# Mutating a minibinder against an EthD domain-containing protein

The target is an EthD domain-containing protein from Chaetothyriales.

Target sequence: MEYCQFLQPTMAPIEIHLVDLGVAEKSIPENTPVVMINLIKFKPQTTYPKGSPHSTLSGQEAYLTRYGGAFFQLSASMSSDSEQPTVKPLFLGKPQANLIAEPYGGKDIWDMVGIIWYPNFAAFRKLLESKDYQEQALPHRLASIEEYRLYAATELSL

Starting binder: GIPEILDYLWEKAEDPQDAKDYINLIRNVYAKKPHETELIKMAITMAATVVEEAMKRRARERGGGQ

Co-folded model of the target and the binder:
Amino acid sequence: MEYCQFLQPTMAPIEIHLVDLGVAEKSIPENTPVVMINLIKFKPQTTYPKGSPHSTLSGQEAYLTRYGGAFFQLSASMSSDSEQPTVKPLFLGKPQANLIAEPYGGKDIWDMVGIIWYPNFAAFRKLLESKDYQEQALPHRLASIEEYRLYAATELSL
Amino acid sequence: GIPEILDYLWEKAEDPQDAKDYINLIRNVYAKKPHETELIKMAITMAATVVEEAMKRRARERGGGQ
């Protein structure tokens, strides 16, 4: 089957999936630190596929404990030989207000902001494409998040 | 320090059980990789957020009449 998995018939309404990270990597400077900017809106309750062994929690509880646990464990394992961290959370916060007036604002109401540093995009890609991430972390991200913005940014040079 | 914070959070984490499991995971990572300070702080922050919300929920249930 040569059909792109993007056409899976089980996607309804809209599942939050990442773009092809190999394609995205081509437009991001190599060997340059990247900062991942996360804006997250949680589902009221998790939506796992039928037959899932995971009990229903609020989206926030599942994201912070189940996804967070898997992400934390996997990120920590990336630095096994060196004492230099490979993933650095720079900021975790709770958005309090959208300061842009209607009609352009007001719709972007978010529950959590995360700003996470990686030594380069390849490190981020290696983590997210790993079998362990896809098996242990990804199901909880998909079950817990209603809306998501994820941007890879590099520092502006002066 | 971090062990005392984790003990406090574990004690307050009556539900969901996932919060207790996460706190134990944080203990294990801290024991093996204490140099991962920023990741451990992130994990503690996430655990504390869940525990705080659970405590607020329990307080509402006990004061539920007003």

All structures and outcomes below are computational predictions, and none has been confirmed by experiment.

## V50L

The V50L mutant is predicted to bind the target far worse. V50, on the binder's third helix, rests against target E61, L64 and T65. Leucine loses L64 despite being larger, which suggests that this spot suits a compact side chain. Valine stays.

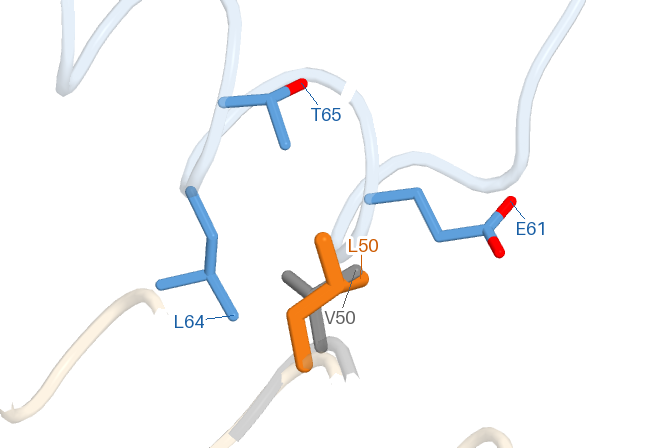
V50L beside target E61, L64 and T65, with the old side chain in gray, the new one in orange and target residues in blue. The close-ups each come from a single predicted structure, whose polar contacts are dashed; the text counts only contacts that most of the models share.

## L25W and H35S

If L25W and H35S are made together, the binder is expected to bind far worse. L25, on its second helix, lies against target G69, F72 and Q73, while its loop residue H35 only grazes target S79 and E83. The mutant has no reliable docked position. Tryptophan may be too bulky, but the effects can't be separated, and both mutations are dropped.

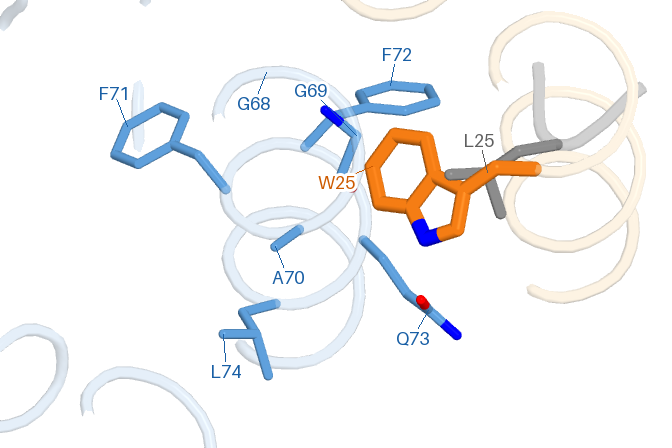
L25W laid onto the earlier design's pose, near target G69, F72 and Q73.

## I26L and A43M

The I26L/A43M mutant shows poorer predicted binding. Both binder positions originally touch target F72, from the second and third helices respectively. M43 keeps that contact, but L26 does not. The binder's M42 and M46 also reach the ring as its L25 and V29 let go, so the pair may disturb a close fit around F72. Neither is kept.

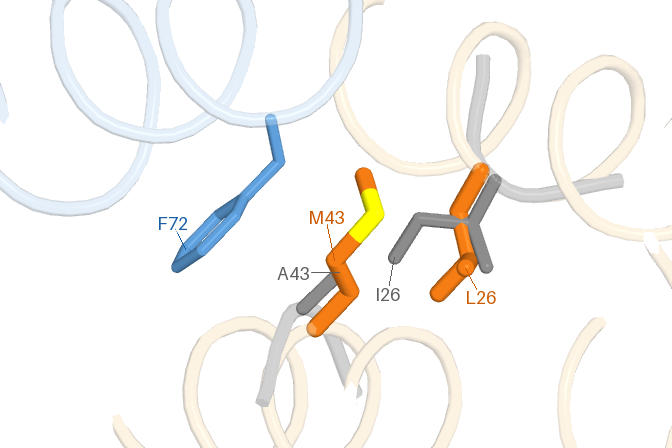
I26L and A43M around target F72.

## L39Y

With L39Y, the target is expected to find the binder a much looser partner. L39, on the third helix, nestles among target F72, S75, A76, V87 and P89. Tyrosine adds a hydrogen bond to S75 and touches target T86, but loses A76, and binder M42 comes off target L92. The hydrogen bond apparently can't pay for fitting a large ring here, so leucine stays.

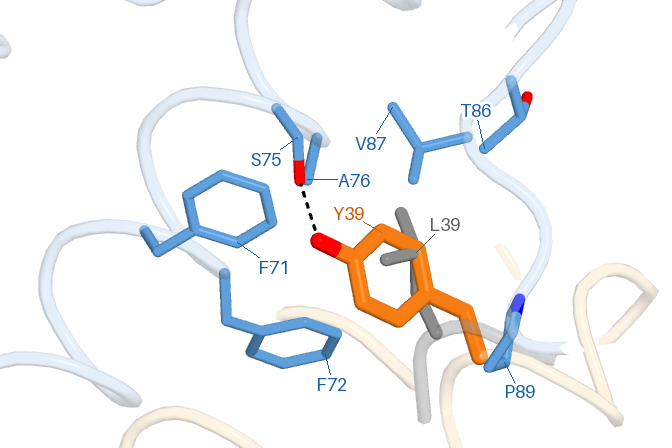
L39Y among target F72, S75, A76, T86, V87 and P89.

## E36L

Checked in silico, E36L looks like an upgrade. The binder's loop glutamate hydrogen-bonds to target S79, whereas leucine lies against both S79 and A76. Binder Y22 also gains target F72, though binder P16 loses its contacts. Covering this small patch with a nonpolar group is plausibly worth more than a hydrogen bond that competes with water. This becomes the best design so far.

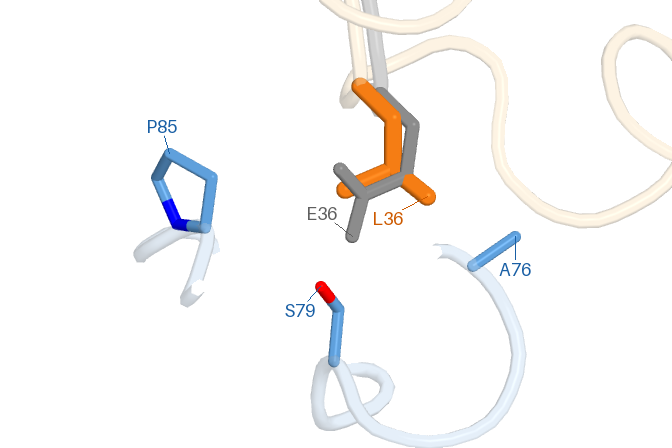
E36L next to target A76, S79 and P85.

## Y22F

The Y22F mutant probably binds better, going by the prediction. Y22, on the binder's second helix, covers target L64, T65, G68, G69 and F72, and phenylalanine keeps all but L64. Glycines leave a helix surface open for a side chain to lie across. The tyrosine hydroxyl has no apparent hydrogen-bond partner on the target, so removing it may ease burial. Y22F is carried forward with E36L.

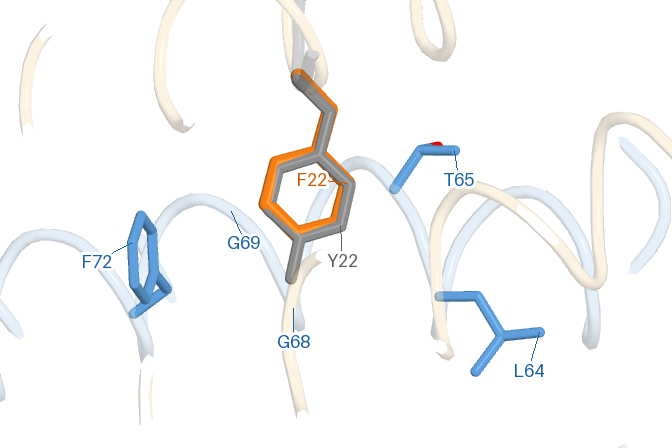
Y22F over target L64, T65, G68, G69 and F72.

## F22M

If F22M is made, the binder is predicted to bind about equally well. Methionine keeps target T65 and G68 but gives up G69 and F72. A flexible nonpolar chain seems to be an adequate substitute, though the contacts don't explain why the lost coverage costs so little. F22 stays.

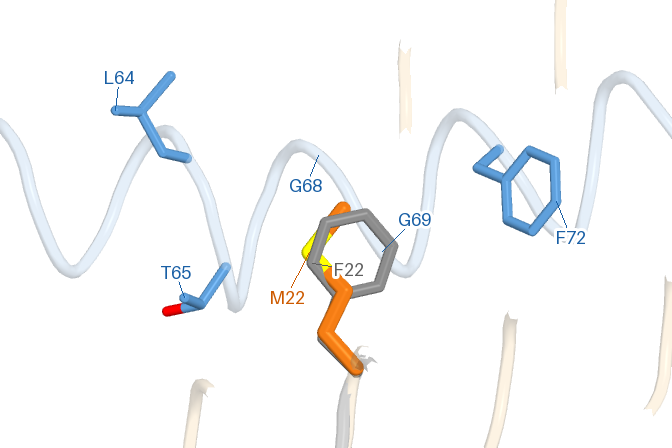
F22M beside target T65, G68, G69 and F72.

## L36R

The L36R mutant shows poorer computed binding. Arginine leaves target A76 and S79 to hydrogen-bond with the backbone of target V87. As with the original glutamate, a charged side chain making a hydrogen bond seems to offer less than leucine's packing. L36 is retained.

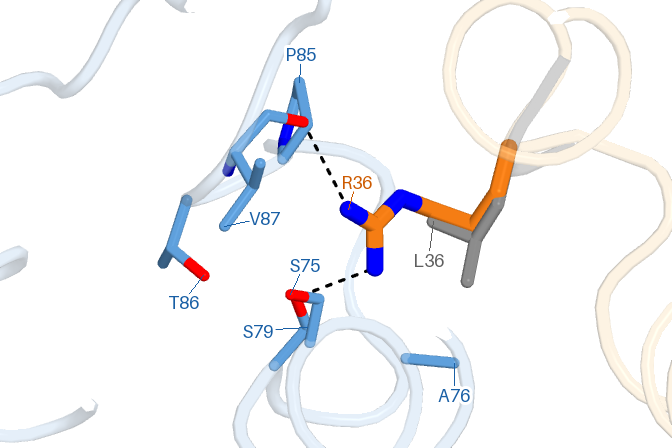
L36R near target A76, S79 and V87.

## V29D

With V29D, the target should find the binder a looser partner, according to the prediction. V29, on the second helix, touches target F72, while aspartate makes no lasting contact. Binder K33 also loses its hydrogen bond to the backbone of target A76. A carboxylate likely prefers water to an aromatic neighbor, and aspartate is a poor helix former. Valine stays.

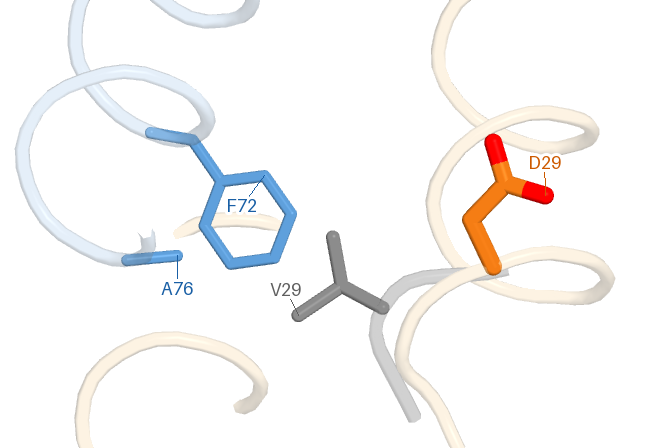
V29D near target F72 and A76.

## P16N and F22H

In silico, P16N with F22H looks like a wash. In the binder's loop, asparagine trades proline's packing on target L57 and E61 for a hydrogen bond to E61. Histidine stays over target G68 and G69 and hydrogen-bonds to the backbone of target L64, but loses T65 and F72. The mutations could each be neutral or could cancel out. The pair is not adopted.

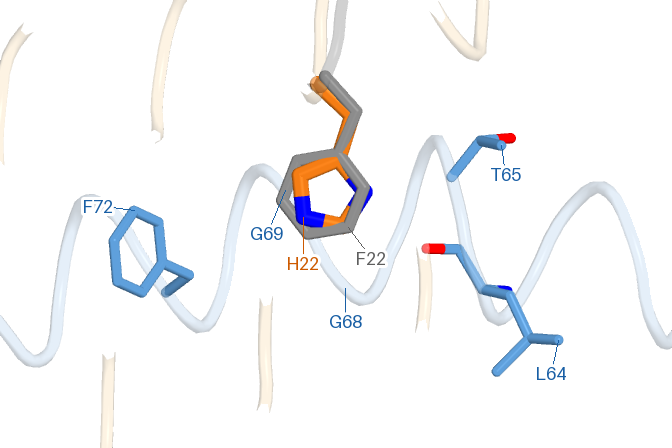
F22H beside target L64, G68, G69 and F72.

## D18E

The D18E mutant is predicted to bind about equally. D18, on the binder's second helix, forms a salt bridge with target R66. Glutamate preserves it and also touches target T65, so either length of acid seems to serve. D18 is kept.

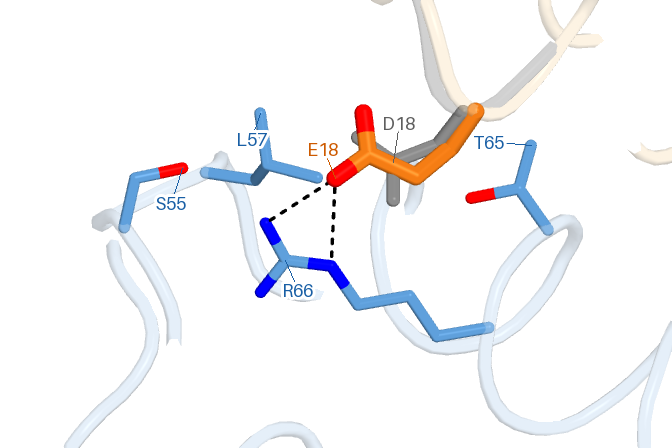
D18E next to target T65 and R66.

## H35R

If H35R is made, binding is expected to stay about the same. The binder's histidine only brushes target S80 and S82. Arginine lies against target D81 and S82 and hydrogen-bonds to D81 through its own backbone, without forming a salt bridge. Extra contact with this polar loop may simply be worth little, and H35 stays.

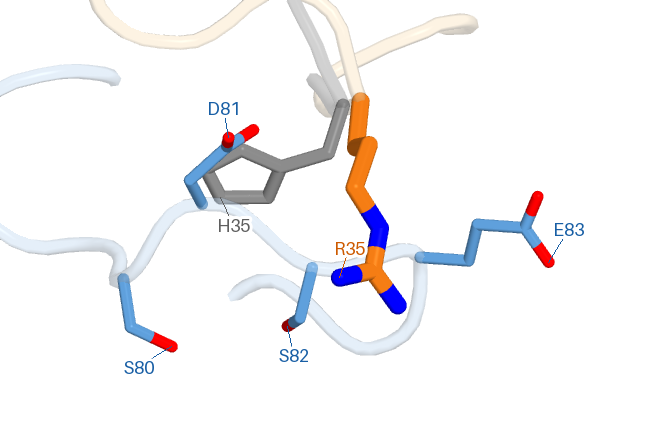
H35R along target S80, D81, S82 and E83.

## E38D

The E38D mutant shows essentially unchanged predicted binding. Both acids sit against target K88 from the binder's third helix. Charge and contact are preserved, which probably explains why shortening the side chain matters little. E38 remains.

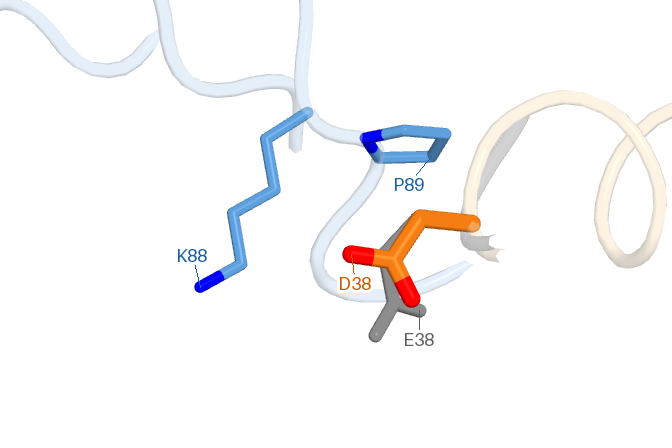
E38D beside target K88 and P89.

## D18H and L36V

With D18H and L36V, the modelled binder is a looser partner for the target. Histidine gives up the salt bridge to target R66 for a hydrogen bond to target E61 and packing nearby. The shorter valine hardly reaches target A76 and S79, and binder F22 and L25 both lose target F72. Any of these losses could contribute, so both mutations are dropped.

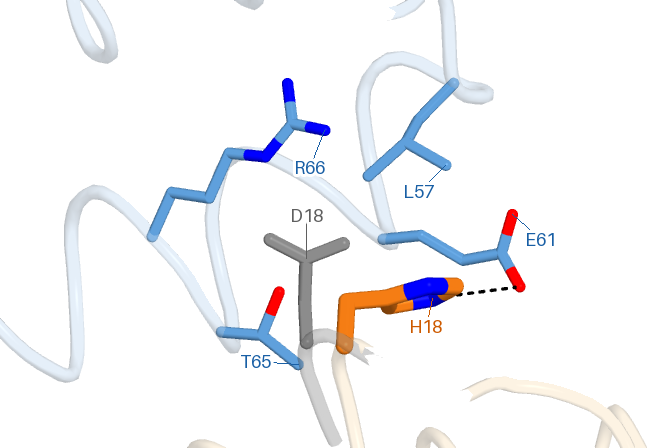
D18H among target L57, E61, T65 and R66.

## F22D

Checked in silico, F22D looks like a major downgrade. Aspartate holds on to target T65 but leaves G68, G69 and F72, and binder P16, D18 and V50 lose contacts too. Since methionine is tolerated here, the likely problem is a short, charged side chain on a patch that needs covering. F22 stays.

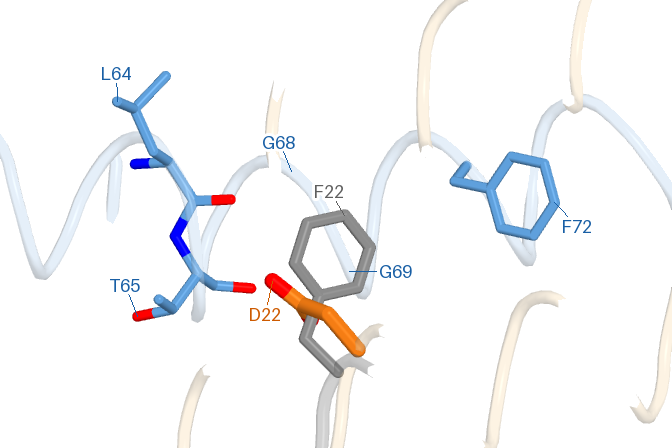
F22D near target T65, G68, G69 and F72.

## V50L in the Y22F/E36L background

This V50L mutant probably binds worse than the best design so far, by the same kind of prediction. Leucine touches only target E61, losing valine's contacts with L64 and T65. The loss of L64 in both backgrounds supports the idea that leucine's shape fits poorly. Valine is retained.

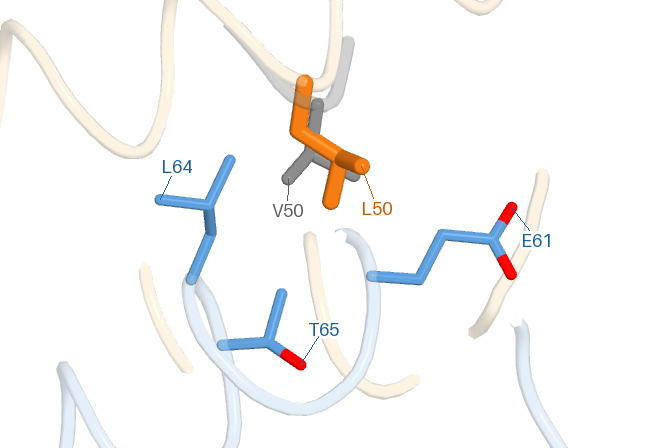
V50L beside target E61, L64 and T65.

## P16N and A47V

If P16N and A47V are made together, the binder is predicted to bind better. N16 again replaces proline's packing with a hydrogen bond to target E61. On the third helix, V47 just reaches target L64, where alanine has no lasting contact. Binder V29 also gains target A76, and binder H35 hydrogen-bonds to the backbone of target D81. Neither mutation is tested alone, so the credit goes to the pair, and both are kept.

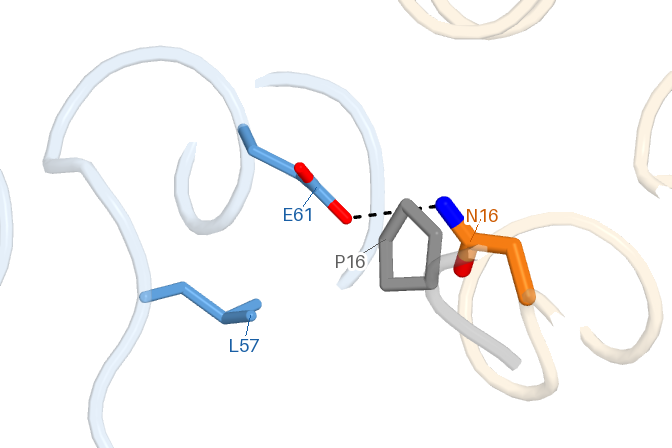
P16N near target L57 and E61.

## The final design

The best design overall carries P16N, Y22F, E36L and A47V. It is predicted to bind far better than the starting binder, with a confidently modelled interface.

Final binder: GIPEILDYLWEKAEDNQDAKDFINLIRNVYAKKPHLTELIKMAITMVATVVEEAMKRRARERGGGQ

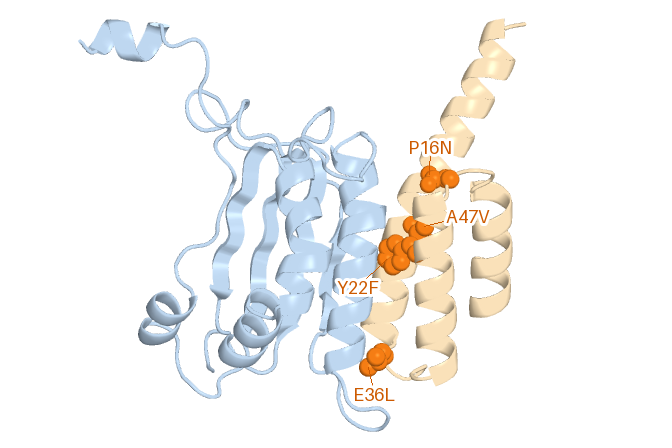
The final complex, with the target in pale blue, the binder in pale orange and the side chains that differ from the start as orange spheres.

## What this target wants from a binder

The predictions favor close nonpolar packing around target F72, supplied by binder F22, L25, I26, V29, L39, I40 and A43. Position 22 also covers target G68 and G69: phenylalanine beats tyrosine there, and methionine does about as well as phenylalanine. Leucine is preferred at binder position 36, against target A76 and S79, and valine at 50, against target E61, L64 and T65.

Polar contacts line the edges. Either acid works at binder position 18, opposite target R66, and at 38, opposite target K88, while 35 accepts histidine or arginine. Binder N16, which hydrogen-bonds to target E61, is favored together with V47.

The predictions argue against aspartate at binder positions 22 and 29, glutamate or arginine at 36, tyrosine at 39 and leucine at 50. The L25W/H35S, I26L/A43M and D18H/L36V pairs are also disfavored. At positions 36 and 39, a hydrogen bond does not appear to make up for a well-fitted nonpolar side chain.